# Fitting a minibinder to a CoA-binding protein

The site on this CoA-binding protein from Bacteroidota poses a problem of mixed chemistry: hydrophobic side chains lie beside charged ones and exposed backbone groups. A binder must cover the greasy surfaces without stranding polar atoms away from water. Our 67-residue minibinder meets the site with its second and third helices and the loop between them.

Target sequence: MKTLVIGATTNKERYAYRAINSLIDKSHQVVAIGVKPGMALDVEIETEKIPFKSVDTVTLYVNPTIQKEYYDYVVSLKPRRVIFNPGTENPEFVQLLEQNGIDSEIACTLVLLATNQY

Starting binder: DKKDEIRRALRRLAKKRGSIREVHRLAYKYLRELWESGDGSASAESQELLDFMLELAKEVVEELQAQ

This is the structural model for those sequences.
């Protein structure tokens, strides 16, 4: 399944980087958007809102303030779900997703992957 | 210490035959506390605690699925 990571980084100490690593290790296709260009493993970090096709899951590693600029973009991708990792919880975005038939999940991506529940 | 606290909490879920959802919610709580105590990056200690919690959560879920 294709996962979009919003908040991707080349910094190996960041949770988003660990998520990309775990997603690849579990054989998920990964696309990534972040503030700075670079490579997280073999994944190129895009700095613009690329109209990626066939995105199943969007996992958020950006705070609710930054999420506001992503509302229309994420809805336009029509994913099955959006995951709100710890510290990214946003009731306003959850409500918007619900109105557009997109599942929201308050969960840690790393835990879902580690427990084979992704 | 913190590892002992996490171990006891997650092992209690296995013992009482809790749900996988309960495991994920409890793990989320601890990870949110870890995230709040950091500056958005993980110290060596925080990375060790993250790895410990992920492995433990995996073990507990596997036990619940085997029951």
């Amino acid at each position: 399944m294709k996962t979009l990571v919003i908040g991707a980084t080349t910094n190996k100490e960041r949770y988003a980087y660990r998520a990309i690593n775990s997603l690849i290790d579990k054989s998920h296709q990964v696309v990534a958007i972040g503030v700075k260009p670079g490579m997280a493993l073999d994944v190129e970090i895009e700095t613009e809102k690329i109209p990626f096709k066939s995105v199943d899951t969007v996992t958020l590693y950006v705070n609710p303030t930054i999420q506001k600029e992503y509302y229309d973009y994420v809805v336009s991708l029509k994913p099955r779900r959006v995951i709100f990792n710890p510290g990214t919880e946003n009731p306003e975005f959850v409500q918007l997703l619900e109105q557009n038939g997109i599942d929201s999940e308050i969960a840690c991506t790393l835990v879902l992957l580690a427990t084979n529940q992704y | 210490d913190k590892k002992d606290e996490i171990r006891r909490a997650l092992r209690r879920l296995a013992k009482k035959r809790g749900s996988i959802r309960e495991v994920h919610r409890l793990a989320y709580k601890y990870l949110r506390e870890l995230w709040e105590s950091g500056d958005g990056s993980a110290s060596a200690e925080s990375q060790e605690l993250l790895d410990f919690m992920l492995e433990l959560a995996k073990e507990v879920v596997e036990e619940l699925q085997a029951q």

All structures and binding effects here are inferred by computation, not observed in experiments. Each mutant carries one or two swaps in the binder and is compared with the parent, the best design so far.

## W35Q

Would W35Q disrupt binding to the target?

Prediction: No, binding looks undisturbed, and the parent stays. Trp35, on helix 2, rests against the target's Tyr15 and Gly87. Glutamine keeps the Tyr15 contact, touches Pro86 and hydrogen-bonds to that residue's backbone, which may compensate for the missing ring.

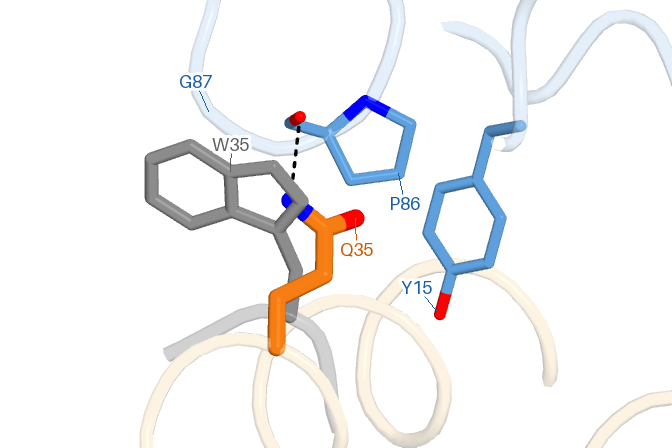
W35Q beside Tyr15, Pro86 and Gly87, with the old side chain gray, the new one orange and target residues blue. Dashes in these pictures mark polar contacts in a single prediction; some don't hold up in repeat predictions, and the text doesn't count them.

## L50K

Suppose someone swaps in L50K. Would that be an upgrade for binding?

Prediction: No, a steep downgrade. Leu50, on helix 3, nestles against the target's Tyr15, Arg18 and Leu110, whereas lysine finds no lasting partner. A positive charge probably suits neither the hydrophobic surface nor the neighboring arginine. The swap is dropped.

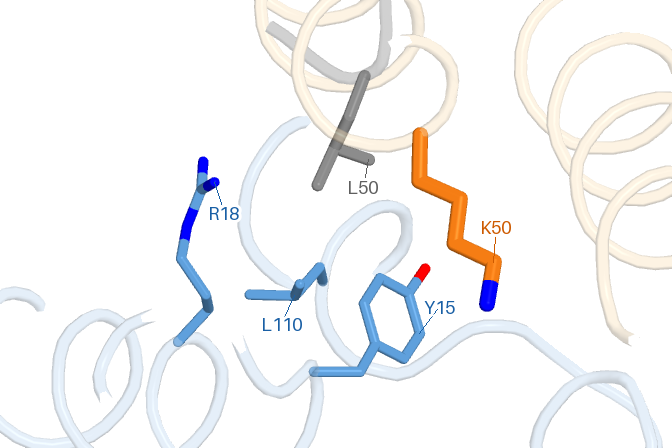
L50K with the target's Tyr15, Arg18 and Leu110.

## L54I

Can I order L54I without worrying about losing binding?

Prediction: No, binding likely drops, so leucine stays. From helix 3, Leu54 presses on the target's Leu110, Val111 and Ala114. Isoleucine only grazes them, and the binder's His24 and Ala27 also lose Val111. The two side chains are isomers, so branching nearer the backbone presumably spoils the fit.

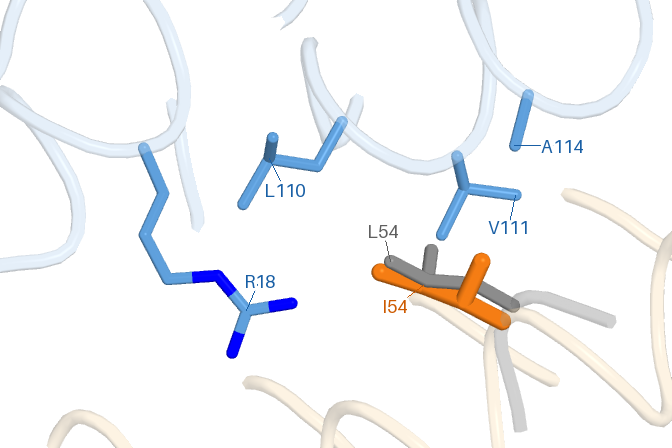
L54I with the target's Arg18, Leu110, Val111 and Ala114.

## Y28R

What is the expected affinity change for Y28R?

Prediction: A large decrease, and the parent stands. Tyr28, on helix 2, lies against the target's Asn85, Pro86, Glu89 and Ile106 through Cys108, hydrogen-bonding to Glu89 and the backbone of Phe84 and Asn85. Arginine keeps Pro86, Ile106 and Ala107 and bonds to the Ile106 backbone, but forms no salt bridge with Glu89. A flexible chain seems a poor substitute for the flat ring and its hydroxyl.

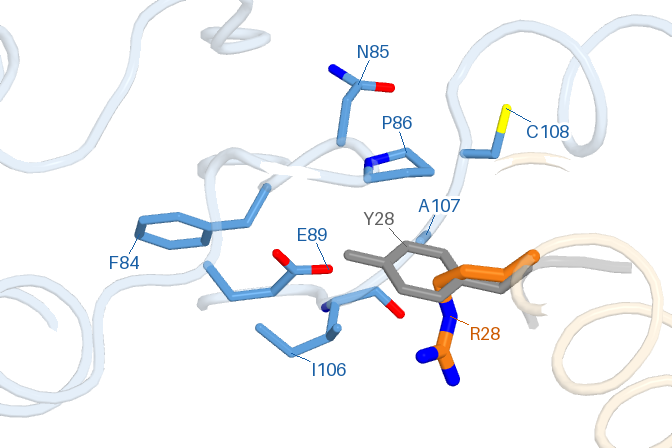
Y28R among target residues including Phe84, Pro86, Glu89 and Ile106.

## A42L

Would A42L be a stronger or a weaker candidate for binding the target?

Prediction: Stronger, it seems. In the binder's loop, Ala42 hardly reaches the target's Glu13 and Tyr15. Leucine settles against Tyr15, and its backbone hydrogen-bonds to that of Glu13. The extra reach apparently anchors the loop, outweighing the loss of Ser41's packing on the target's Arg14 and Gln47's bond to Glu13. This mutant becomes the parent.

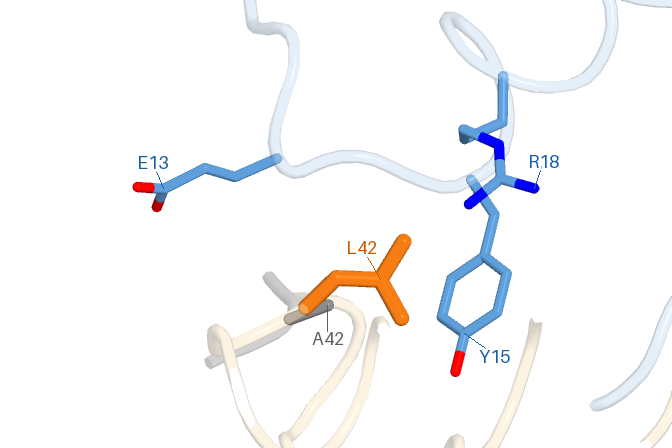
A42L with the target's Glu13, Tyr15 and Arg18.

## Y28L

What happens to binding if we go with Y28L?

Prediction: Binding gets weaker, so tyrosine stays. Leucine still touches the target's Pro86, Ile106 and Ala107, but loses Asn85, Cys108 and all of tyrosine's hydrogen bonds. The binder's Arg32 also loses its packing on Pro86 and Glu89. Hydrophobicity alone appears insufficient here.

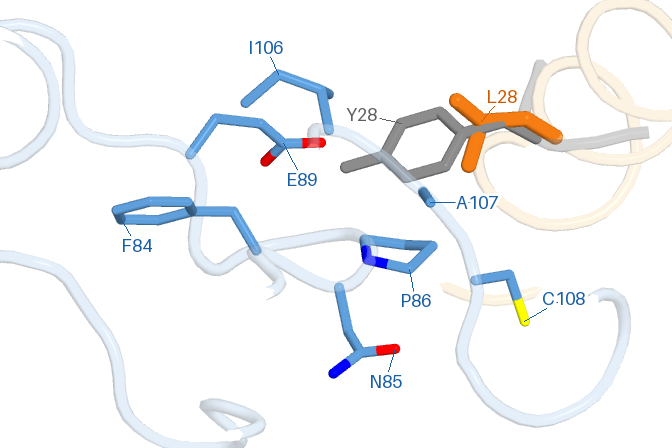
Y28L among target residues including Asn85, Pro86, Glu89 and Cys108.

## L42E and L50R

Would L42E with L50R disrupt binding to the target?

Prediction: Yes, severely, and neither swap is kept. Glu42 forms a salt bridge with the target's Arg14, but gives up Tyr15 and the backbone bond to Glu13, whose negative charge now lies close by. Arg50 keeps Tyr15, loses Leu110 and approaches the positive Arg18. Either repulsion could contribute, and this mutant cannot separate them.

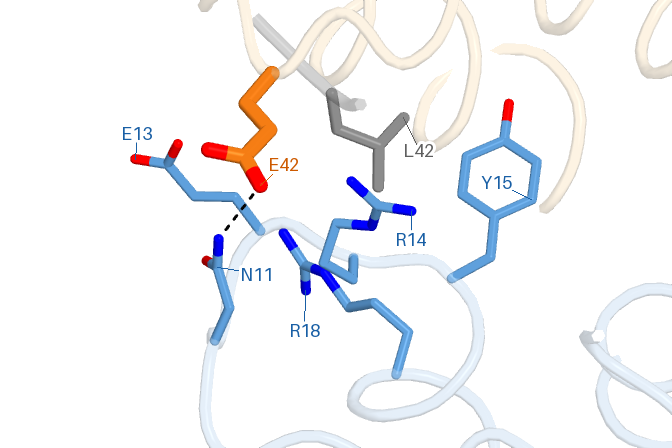
L42E with target residues including Glu13, Arg14 and Tyr15.

## R17G and L31V

Suppose someone swaps in R17G and L31V. Would that be an upgrade for binding?

Prediction: Yes, an upgrade, and this mutant becomes the parent. Binder position 17, in a loop, has no lasting target contact before or after. On helix 2, Val31 keeps leucine's contact with the target's Cys108 and adds Pro86. Trp35 gains a backbone hydrogen bond with the target's Tyr15, while Tyr28 loses its bonds to the target backbone. Valine may let the helix sit more snugly, or glycine may ease a turn, but neither swap can be credited alone.

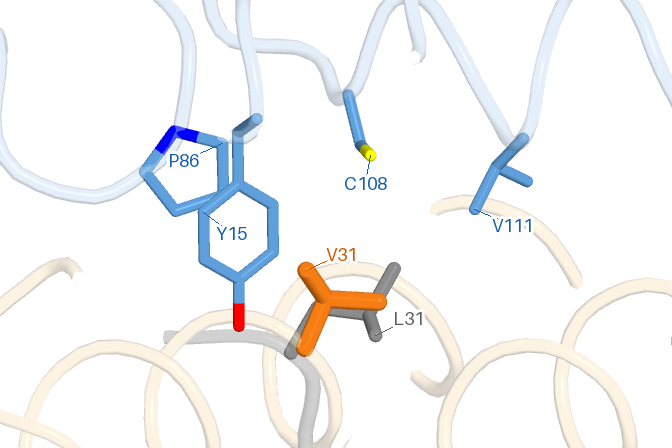
L31V with the target's Tyr15, Pro86, Cys108 and Val111.

## S41E and K58R

Can I order S41E with K58R without worrying about losing binding?

Prediction: Yes, binding should hold steady, leaving the parent in place. Ser41, in the loop, only brushes the target. Glutamate forms a salt bridge with the target's Arg14 but also nears Glu13, so attraction and repulsion may cancel. On helix 3, Arg58 leans on the target's Ala114 just as lysine does.

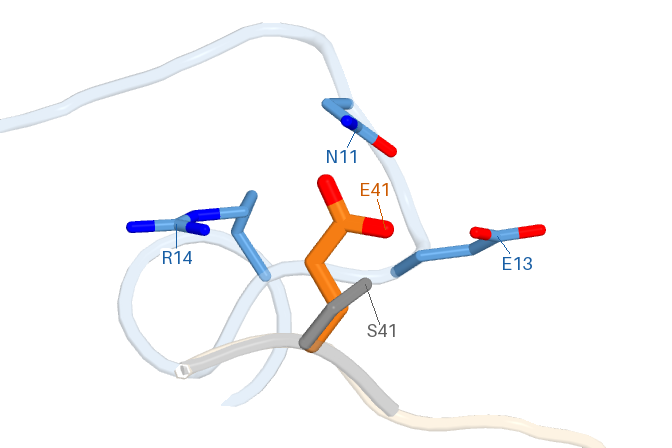
S41E with the target's Asn11, Glu13 and Arg14.

## G40A and V61L

What is the expected affinity change for G40A with V61L?

Prediction: A decrease, so both are dropped. Ala40 keeps the loop's backbone hydrogen bond with the target's Arg14, and Leu61, on helix 3, still touches the target's Thr115. Elsewhere, the binder's His24 and Lys58 lose packing on Thr115 and Ala114, respectively. Alanine might strain the loop or leucine might crowd its neighbors, but the contacts do not settle which.

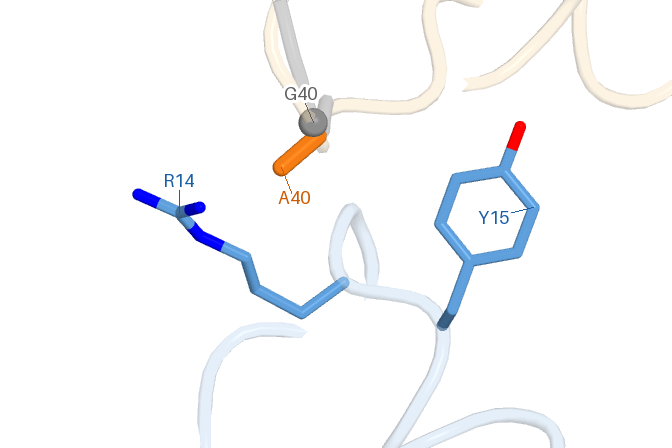
G40A with the target's Arg14 and Tyr15.

## L42F

Would L42F be a stronger or a weaker candidate for binding the target?

Prediction: Weaker, it seems, and leucine stays. Phenylalanine preserves leucine's contacts with the target's Glu13 and Tyr15 and reaches Arg18 too. However, the binder's Leu50 shifts from Tyr15 to Arg18, and Trp35 loses its backbone bond with Tyr15. The larger ring may unsettle its neighbors, costing more than the added contacts return.

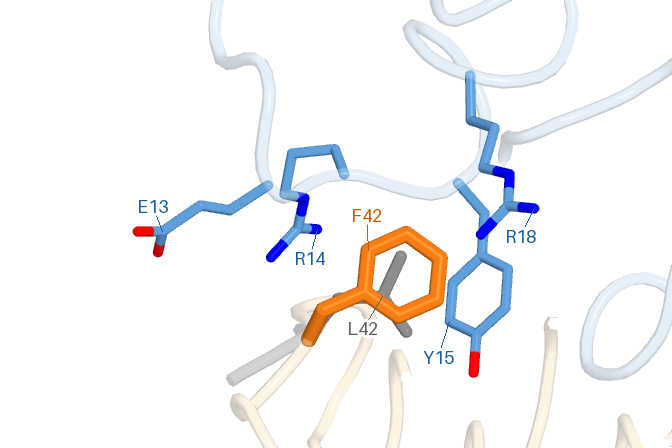
L42F with the target's Glu13, Arg14, Tyr15 and Arg18.

## W35Q and S41E

What happens to binding if we go with W35Q and S41E?

Prediction: Nothing really; it is roughly unchanged, as is the parent. Gln35 still touches the target's Tyr15, but trades the backbone bond there and the Gly87 contact for a hydrogen bond to the Pro86 backbone. Glu41 sits near the target's Glu13, this time without bridging to Arg14, which suggests that salt bridge is unreliable.

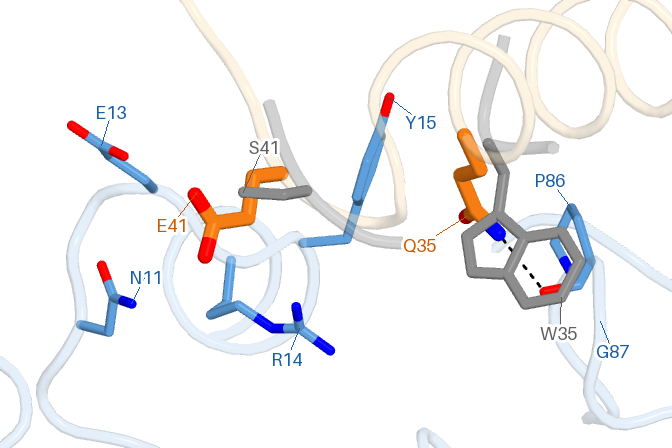
W35Q and S41E with target residues including Glu13, Arg14, Tyr15 and Pro86.

## A27S and R32K

Would A27S with R32K disrupt binding to the target?

Prediction: No, binding looks about the same, and the parent stands. Both swaps lie on helix 2. Serine touches the target's Val111 as alanine does, and lysine reproduces arginine's packing on Pro86 and salt bridge with Glu89. Preserving small size at one position and positive charge at the other seems enough.

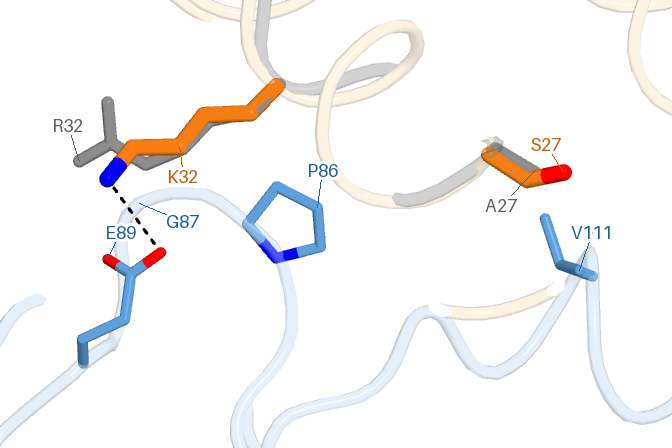
A27S and R32K with the target's Pro86, Gly87, Glu89 and Val111.

## W35Q on the current parent

Suppose someone swaps in W35Q alone, now that Gly17, Val31 and Leu42 are present. Would that be an upgrade for binding?

Prediction: No, more of a wash, so tryptophan stays. Glutamine touches the target's Tyr15 and Pro86, but loses Gly87 and the backbone bond with Tyr15. The binder's Tyr28 regains its bonds to the Phe84 and Asn85 backbone, perhaps balancing the loss.

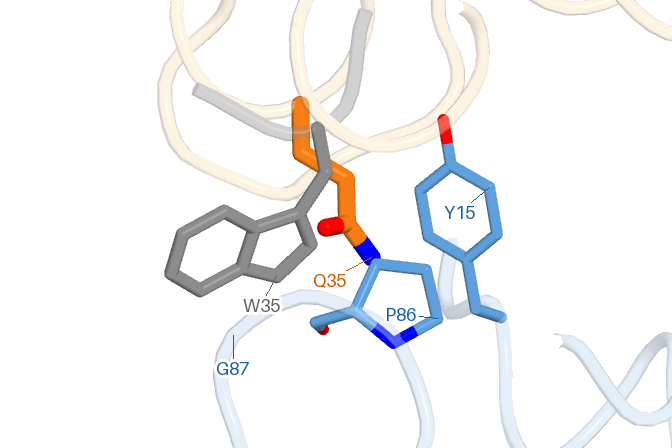
W35Q with the target's Tyr15, Pro86 and Gly87.

## Y28D

Can I order Y28D without worrying about losing binding?

Prediction: No, binding likely drops sharply, and the swap is set aside. Aspartate merely skims the target's Ile106, Ala107, Cys108 and Val111, abandoning tyrosine's contacts with Asn85, Pro86 and Glu89. It is probably too short to fill the space, and its charge is poorly suited to these largely nonpolar neighbors.

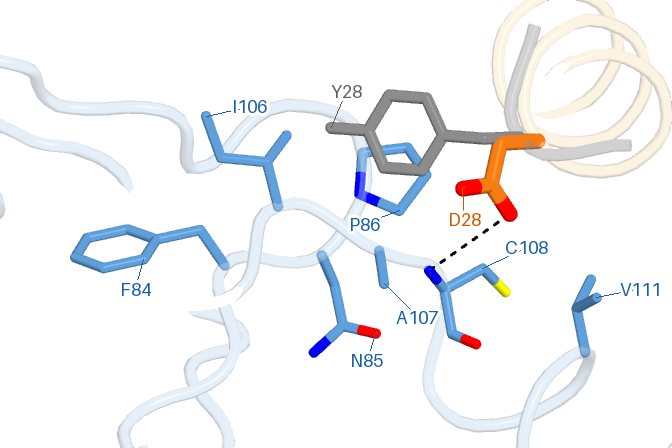
Y28D among target residues including Pro86, Ile106, Ala107 and Cys108.

## V31Y

What is the expected affinity change for V31Y?

Prediction: A large decrease, so valine stays. Tyrosine keeps the target's Pro86 and Cys108 and adds Tyr15 and Leu110, while the binder's His24 loses the target's Leu112. More contacts need not mean a better fit: the ring may be too bulky for a space that accepts valine or leucine.

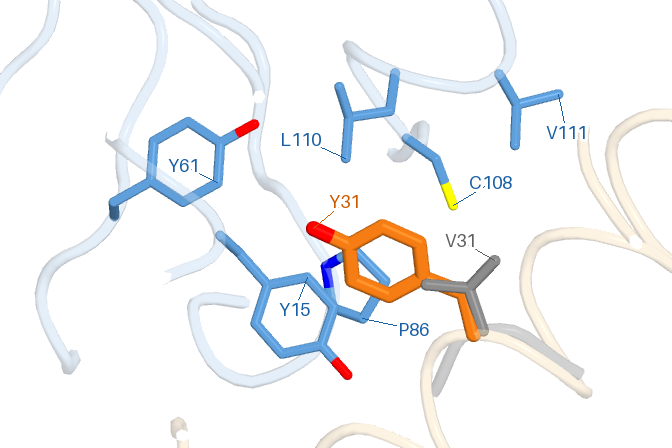
V31Y among target residues including Tyr15, Pro86, Cys108 and Leu110.

## What this target wants

The best design combines R17G, L31V and A42L. It is predicted to bind far better than the starting binder, with a confidently modelled interface.

Final binder: DKKDEIRRALRRLAKKGGSIREVHRLAYKYVRELWESGDGSLSAESQELLDFMLELAKEVVEELQAQ

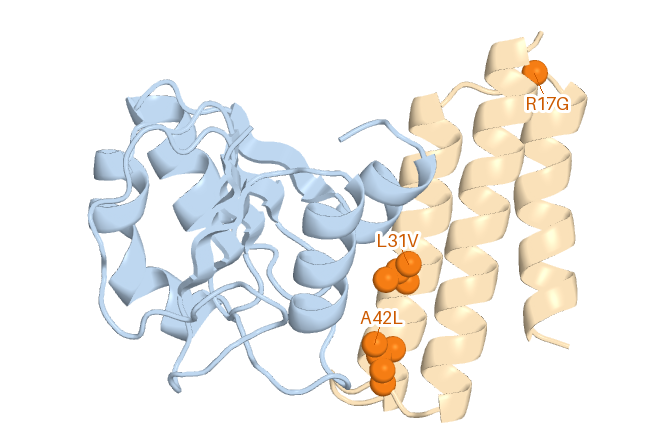
The final complex, with the target pale blue, the binder pale orange and side chains that differ from the start as orange spheres.

On helix 2, the predictions favor tyrosine at 28, lying between the target's Pro86 and Ile106 through Cys108 and hydrogen-bonding to Glu89. Beside it, they favor a compact hydrophobic residue at 31, though valine's gain comes only in company with Gly17. Position 27 accepts alanine or serine, 32 either arginine or lysine, and 35 tryptophan or glutamine.

In the loop and helix 3, they favor leucines at 42 and 50 against the target's Tyr15, and at 54 against Leu110, Val111 and Ala114. The binder's His24 bonds to the target's Thr115 and Asp51 pairs with the target's Arg18, but neither is tested by a swap.

The predictions argue against arginine, leucine or aspartate at 28, tyrosine at 31, phenylalanine at 42, positive charge at 50 and isoleucine at 54, as well as G40A with V61L. Overall, they favor well-sized side chains on the target's nonpolar patches over extra bulk or new charges.